Tuning a nanobody against AlgF

An asparagine sits in a short loop between valine-rich strands of our target, the alginate biosynthesis protein AlgF from Rhodobacterales. Every structure and binding effect here is a computed prediction rather than a laboratory measurement.

The target: MISLEFRILCIAVAFWAASSALAQDNSLYTEAASDDASFVRFVGFQGGTLASFAGKTFDLSLVDAGAYIPVSSSTLEDVPAGRFQTVLRKVDGSVVTVVEAARNRQTKVFLFLINTTQQPLELRLADNSATVIEAVPSGESGQRGVNPVSVSLGVFAQGADNPLGAFDVQLQRGQNLSFVATEQGIELIENSFGPVAK

The starting nanobody: QVQLQESGGGLVEAGGSLRLSCLGSGLVSRLLIMGWFRQAPGKEREFVASIFLLLDETNYADSVKGRFTISRDNAKNTVYLQMSSLKPEDTAVYYCAGLTRSGDYVWGQGTQVTVSS

Here is the predicted structure of the unmutated complex.
């Protein structure tokens, strides 16, 4: 055996209840978003009812935690149509806004790494045998379209040999998964959409 | 269980081309790497090419770089080896191989490629 790639995956994989990480069988949209819509989600807002973003107040009681809220870009300050953003409230109360990578085709599985930590992070196979998303600087996001397979993925600090958090996933065509990194840990969020904001 | 079935082997003149196919069946979603090995008479089985199914990243033995191309068809669970500029030294039984997430190897039965001078 000469190829290193043929010896990659000696990982003993703990079965997670994979249905929680599987493709969204629910509709991605409960109603049609306008042509000028942008998309914002709020993470770490402890069941709070109101949040401000780009000059507009959002009622978070109307959406599942972490769901993207479609909103007309014309009602927002300096947010172009089609933009995806994560607004994260840290445990110390500070708020970080991360502009996400542009959305591409929906024919693959799309993986996102949202980095709200102070150090560069990357997404790799959990056994550190291959990199999936190259280093993402503090306050930024990265993405990669991948094929649907069963795989164990981890978020690593750049240069580290061990993951900050690892997840067993069964990737499904059309699925979008976000790895949201904070100083407290890695949250895996399957992307979904809430009602259109008025 | 995963099963692999090769096809496309045969006799070809030096300088010619041939395309091998490997059809996967059964629990193919458990495969992370698919690839090709070959074994000439009296020699050990040697690596030819592989594709990492998550990212479609390919790897080749030095002896075939620039002449062979591995590719896949997601819809058909099929991996191809396009062989070009064939040499008599490429004469071998070609085996399709798969590597699962758990580290298990799966092998096809092999297909003969013979390159005449």
């Amino acid at each position: 055996m000469i190829s290193l790639e043929f010896r990659i995956l000696c990982i003993a994989v703990a079965f997670w209840a994979a249905s929680s990480a599987l493709a969204q069988d629910n509709s991605l949209y409960t109603e049609a978003a306008s042509d000028d819509a942008s998309f914002v989600r709020f993470v770490g807002f402890q069941g709070g009812t109101l949040a401000s973003f780009a000059g507009k107040t959002f009622d978070l009681s109307l959406v599942d935690a972490g769901a993207y809220i479609p909103v007309s870009s014309s009602t927002l300050e300096d947010v172009p149509a089609g933009r995806f953003q994560t607004v994260l409230r840290k445990v110390d109360g500070s708020v970080v806004t991360v502009v996400e990578a542009a959305r591409n085709r929906q024919t693959k599985v799309f993986l996102f790494l949202i980095n709200t930590t102070q150090q560069p992070l990357e997404l790799r196979l959990a056994d550190n045998s291959a990199t999936v998303i190259e280093a993402v600087p503090s306050g930024e996001s990265g993405q990669r379209g991948v094929n649907p397979v069963s795989v164990s993925l981890g978020v690593f600090a750049q240069g580290a040999d061990n993951p900050l958090g690892a997840f067993d996933v069964q990737l499904q065509r059309g699925q979008n998964l976000s790895f949201v990194a904070t100083e407290q840990g890695i949250e895996l969020i399957e992307n979904s959409f809430g009602p259109v904001a008025k | 269980q995963v099963q692999l079935q090769e096809s496309g082997g045969g006799l070809v003149e030096a300088g010619g081309s041939l395309r091998l196919s490997c059809l996967g069946s059964g629990l193919v979603s458990r495969l992370l790497i698919m690839g090709w090995f070959r074994q000439a008479p009296g020699k050990e089985r040697e690596f030819v090419a592989s594709i990492f199914l998550l990212l479609d990243e390919t790897n080749y033995a030095d002896s075939v770089k620039g002449r062979f191309t591995i590719s896949r068809d997601n819809a058909k669970n099929t991996v191809y080896l396009q062989m070009s500029s064939l040499k008599p030294e490429d004469t071998a039984v070609y085996y399709c191989a798969g590597l699962t997430r758990s580290g298990d190897y799966v092998w096809g039965q092999g297909t003969q490629v013979t390159v005449s001078s």

Numbering runs sequentially along each chain, without an antibody scheme. Mutations are always the binder's, and each round is compared with the parent, the best design so far.

The starting nanobody has no reliable pose, so its CDR3 residues Arg101 and Ser102 have no known partners. Could R101F/S102Y cost it some grip? No, the predicted grip tightens, and this becomes the parent. Phe101 lies against the target's Ser150, Val151, Ser152 and Asp168, while Tyr102 finds no lasting partner. The flat ring probably suits this exposed strand surface.

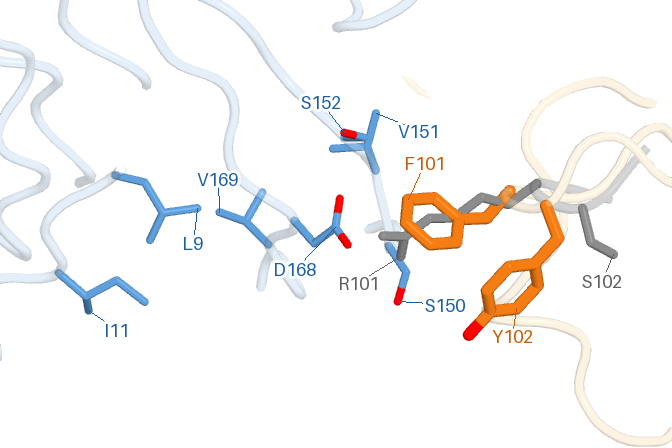
R101F/S102Y near the target's Ser150, Val151, Ser152 and Asp168, with old side chains gray, new ones orange and target residues blue. In every panel, a dashed line is a polar contact in that particular model; the description keeps to bonds found in a majority of the models.

In CDR2, Leu53, Leu54 and Asp56 all hydrogen-bond to the target's Asn147, the leucines through their backbones. Leu54 also covers the target's Val146, Val149 and Val151. How does L53W/L54E/D56H look? Very poor: predicted binding collapses, leaving no dependable pose. Burying glutamate among valines is a plausible cause.

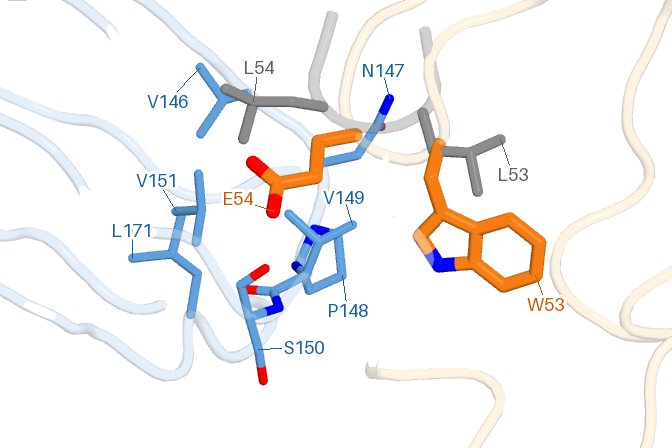
L53W/L54E overlaid on the parent's pose, near the target's Val146, Asn147 and Val149.

Beside Leu54 on its valine patch, the binder's Leu55 rests against the target's Arg144 and Val146. Would you call L54V/L55F favourable? No, it is predicted to be strongly unfavourable, with no settled pose. Both positions stay hydrophobic, so shape may matter: valine is shorter than leucine, and phenylalanine bulkier.

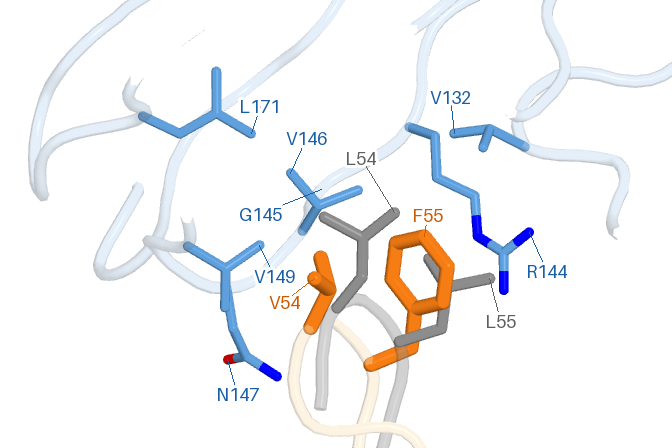
L54V/L55F overlaid on the parent's pose, near the target's Arg144, Val146 and Val149.

The binder's Leu53 offers only its backbone bond to the target's Asn147, and Tyr102 is idle. Could L53V/Y102R weaken the hold? No, the modelled hold tightens greatly, giving a new parent. The pose shifts, Val53 keeps the bond, and both it and the binder's Leu32 gain contact with the target's Val149. Arg102 forms a salt bridge with the target's Asp168. Either gain could be responsible.

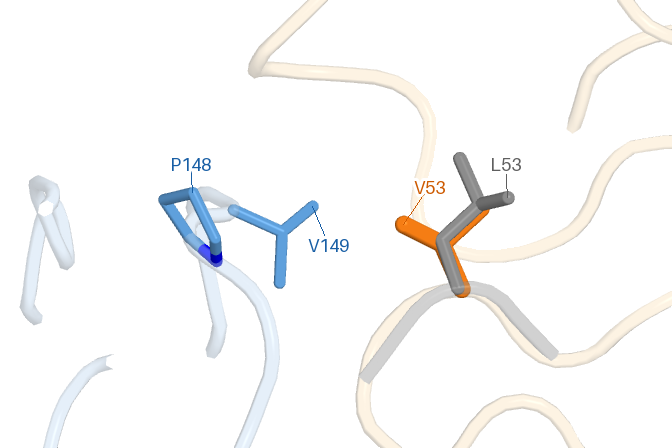
L53V beside the target's Pro148 and Val149, with the old binder overlaid on the new pose.

Besides that bridge from Arg102, the binder's Asp56 now pairs with the target's Lys108 while bonding to Asn147. How does D56S/R102S look? Poor: computed binding falls steeply and the pose is lost. Serine is probably too short, as well as uncharged, to replace these links.

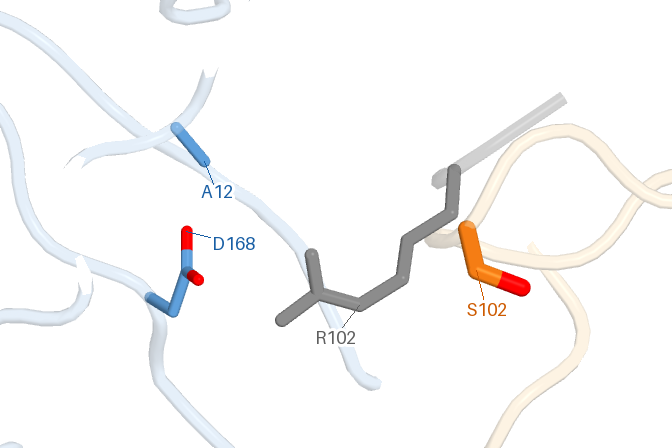
R102S overlaid on the parent's pose, near the target's Ala12 and Asp168.

In CDR3, Leu99 grazes the target's Glu5, Phe101 covers the strand around Val151, and Arg102 pairs with Asp168. Is L99R/F101I/R102Y a favourable change? No, the prediction is far worse, with no clear placement. An earlier parent tolerated Tyr102, but losing the ring and the bridge together may be too much.

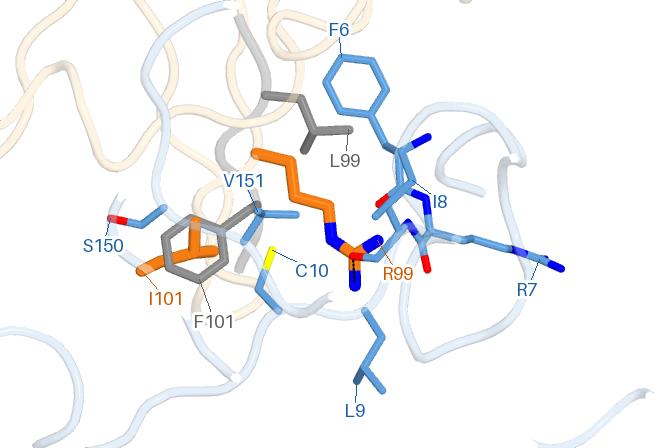
L99R/F101I near the target's Phe6, Ser150 and Val151.

The binder's Val53 touches the target's Val149 and bonds to Asn147, while Arg102 holds Asp168. Could V53L/R102S loosen the grip? Yes, the predicted grip loosens sharply. In a shifted pose, Leu53 keeps only the backbone bond, and neither Ser102 nor Phe101 reaches Asp168. Notice that this variant is the start plus R101F alone, so the ring seems sufficient to establish a pose.

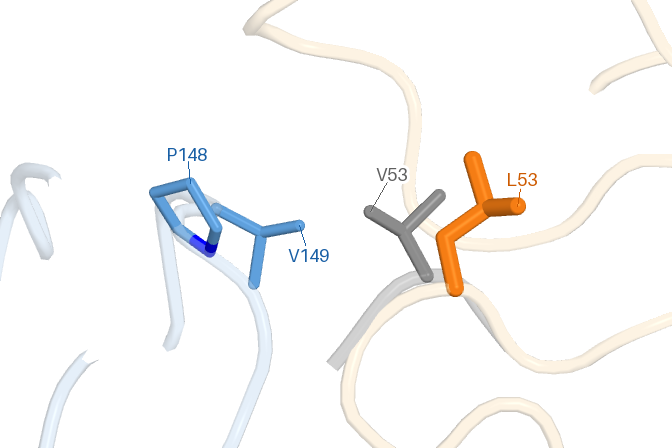
V53L beside the target's Pro148 and Val149.

In CDR1, Ser29 makes a backbone hydrogen bond with the target's Ser150, and Leu32 meets Val149 and Val151. Over in CDR2, Glu57 pairs with the target's Arg144. How does S29K/L32I/E57I look? Poor, with much weaker predicted binding and no trustworthy pose. Isoleucine branches nearer the backbone and may fit the valines badly, though nothing isolates it.

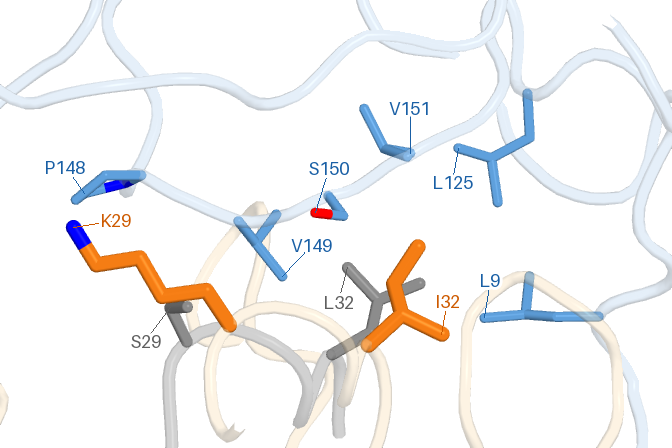
S29K/L32I near the target's Val149, Ser150 and Val151.

The binder's Met34 has no steady partner, while Phe52 leans on the target's Leu125 and Ala130. Would M34I/F52E help? No, it is predicted to hurt badly, and no firm pose emerges. Glutamate likely suits that nonpolar spot poorly, and Met34 may support the nanobody's own fold.

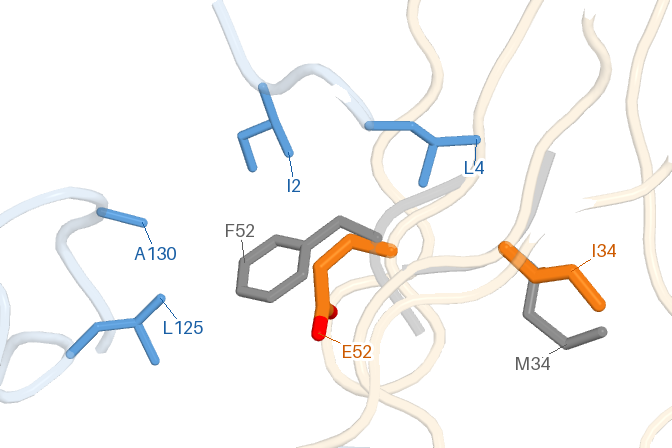
M34I/F52E overlaid on the parent's pose, near the target's Leu125 and Ala130.

The binder's Leu55 meets the target's Arg144 and Val146, Asp56 engages Lys108 and Asn147, and Phe101 covers the Val151 strand. Could L55W/D56M/F101N cost some grip? Yes, a great deal in the model, which cannot place the binder. Methionine cannot copy aspartate's polar links, and asparagine offers less surface than a ring, so several causes are plausible.

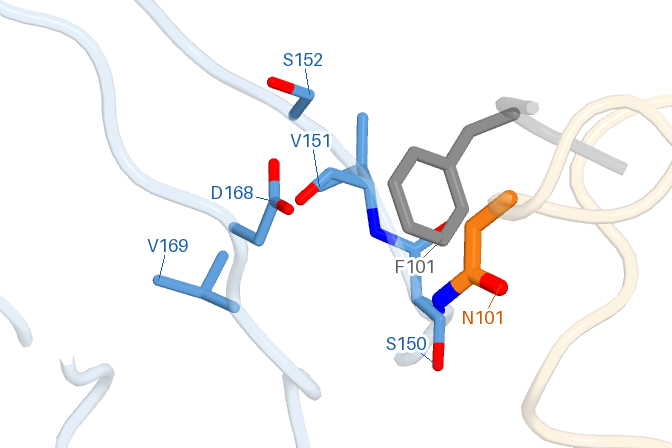
F101N overlaid on the parent's pose, near the target's Ser150, Val151, Ser152 and Asp168.

The binder's Phe52 rests on the target's Leu125 and Ala130, Glu57 bridges to Arg144, and Leu99 brushes Glu5. How does F52L/E57T/L99K look? Promising: predicted binding improves, and this becomes the parent. The pose shifts and Leu52 keeps Leu125, but Thr57 and Lys99 make no steady contact, and the binder's Tyr105 leaves the target's Phe6. These contacts do not explain the gain.

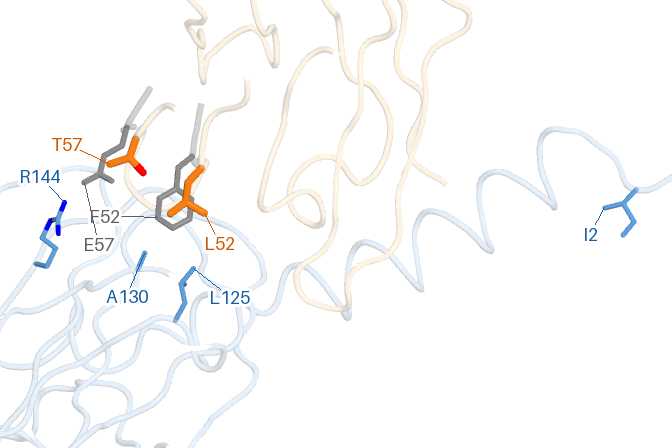
F52L/E57T near the target's Leu125, Ala130 and Arg144.

The binder's Ser29 bonds to the target's Ser150 backbone to backbone, and Arg30 just skims that residue. Can you say whether S29R/R30K is favourable? It is predicted to be neutral, so the parent stays. Arg29 keeps the bond and adds contact with the target's Pro148, while Lys30 still skims Ser150. A backbone bond can survive a change of side chain, which probably explains the tolerance.

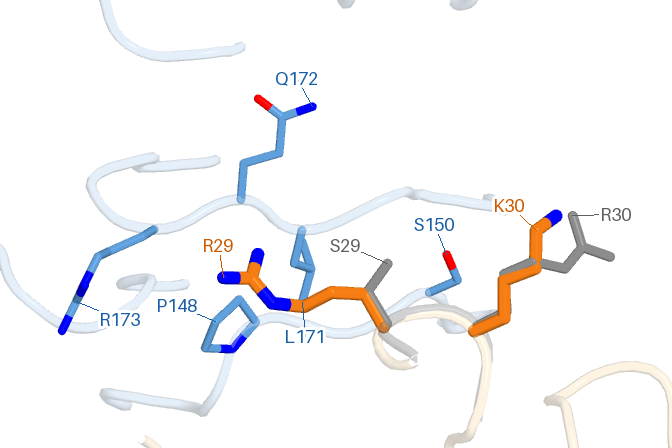
S29R/R30K near the target's Pro148 and Ser150.

Ser29 retains that bond, and the binder's Leu54 still covers the target's valines while bonding to Asn147. Could S29W/L54K weaken the hold? Yes, the computed hold weakens severely and the pose dissolves. Since position 29 accepted a large arginine, lysine's charge on the valine patch is the likelier problem.

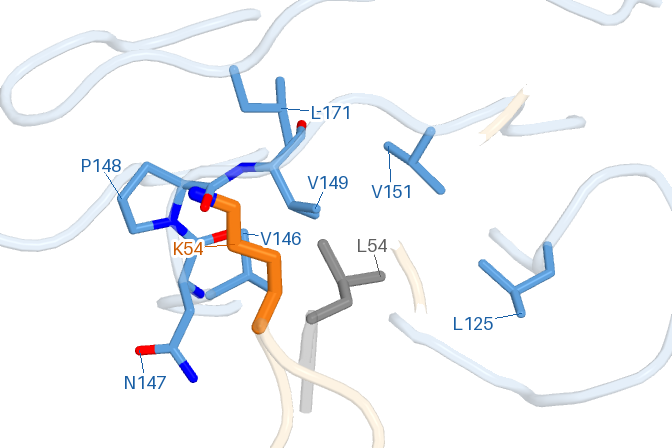
L54K overlaid on the parent's pose, near the target's Val146, Val149 and Val151.

The binder's Arg30 skims the target's Ser150, Leu32 meets Val149 and Val151, and Asp56 bonds to Asn147. How does R30I/L32F/D56G look? Poor: modelled binding drops heavily, without a stable placement. Phenylalanine may crowd the valines, and glycine has no side chain to offer Asn147.

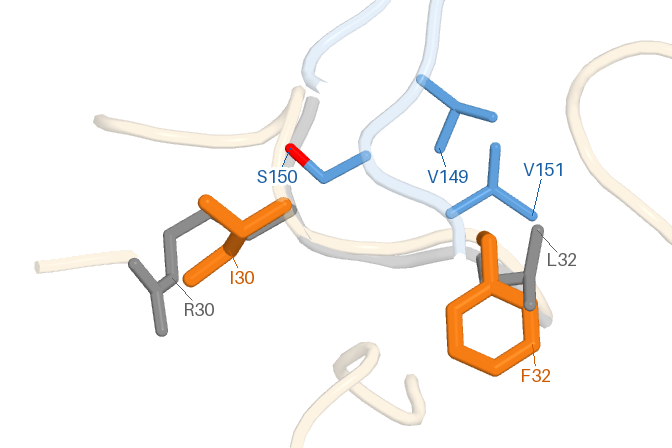
R30I/L32F overlaid on the parent's pose, near the target's Val149, Ser150 and Val151.

In this parent, Leu55 touches the target's Val132, and Phe101 spans Ser150 to Ser152 and Asp168. Is L55S/F101L favourable? No, it is predicted to be very unfavourable, with no convincing pose. Both mutations shrink a hydrophobic side chain, probably leaving too little surface in contact.

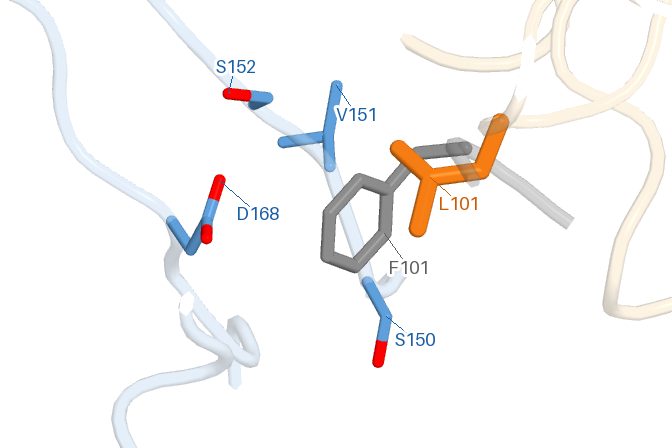
F101L near the target's Ser150, Val151, Ser152 and Asp168.

The binder's Val53 meets the target's Val149 and Asn147, with Leu55 on Val132. Could V53L/L55I cost some grip? Yes, the predicted grip loosens, and the parent stays. Ile55 moves to the target's Arg144 and Val146, and Leu54 gains a backbone bond to Asn147, but both Leu53 and Leu32 miss Val149. The smaller valine at 53 may let the loops settle more closely there.

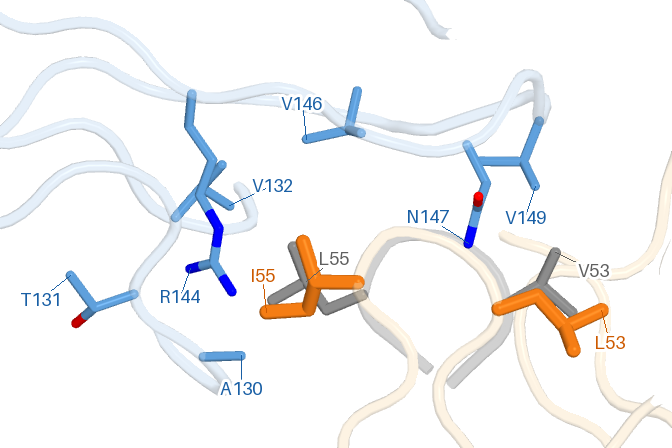
V53L/L55I near the target's Val132, Arg144, Val146 and Val149.

The binder's Arg30 grazes the target's Ser150, Thr100 has no steady partner, and Phe101 covers the strand and Asp168. How does R30N/T100D/F101I look? Poor; predicted binding deteriorates. Asn30 gains a hydrogen bond to Ser150 and Asp100 stays unpartnered, but Ile101 touches only Val151. The new bond apparently cannot replace the ring's broad coverage.

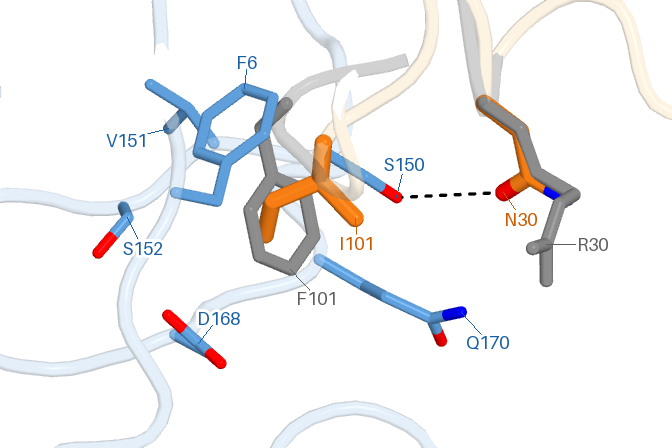
R30N/F101I near the target's Ser150, Val151, Ser152 and Asp168, with the old binder overlaid on the new pose.

The best design overall carries F52L/L53V/E57T/L99K/R101F/S102R. It has a confidently modelled interface and is predicted to bind far better than the start.

Its sequence: QVQLQESGGGLVEAGGSLRLSCLGSGLVSRLLIMGWFRQAPGKEREFVASILVLLDTTNYADSVKGRFTISRDNAKNTVYLQMSSLKPEDTAVYYCAGKTFRGDYVWGQGTQVTVSS

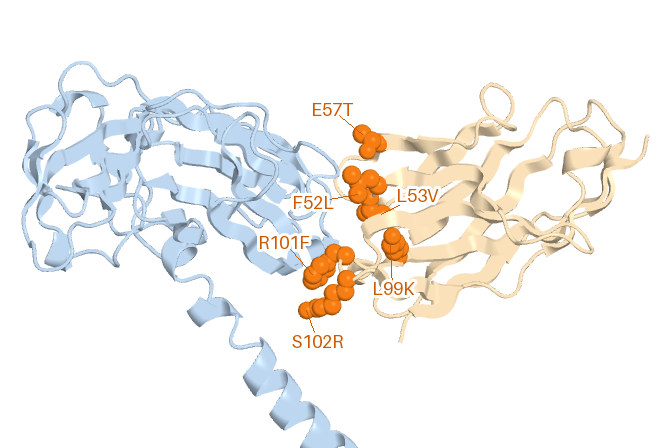
The final complex, with the target pale blue, the binder pale orange and side chains that differ from the start as orange spheres.

So what does this target want? The predictions favor hydrophobic cover for its Val146, Val149 and Val151, supplied by binder leucines at 32 and 54 and a compact valine at 53. They favor leucines at 52 and 55 against the target's Leu125 and Val132, and phenylalanine at 101 across Ser150 to Ser152 and Asp168. Hydrogen bonds complete the fit: the target's Asn147 takes Asp56 and the backbones of 53 and 54, while its Ser150 takes the backbone of 29.

Salt bridges are less certain: the one from Glu57 proves dispensable, and Arg102 arrives with a large predicted gain but is not among the final design's main contacts. The predictions argue against charge at 52 or 54, reshaping the leucines at 32, 54 and 55, removing Asp56, or giving up the ring at 101. Because these mutations come in groups, each warning remains an inference.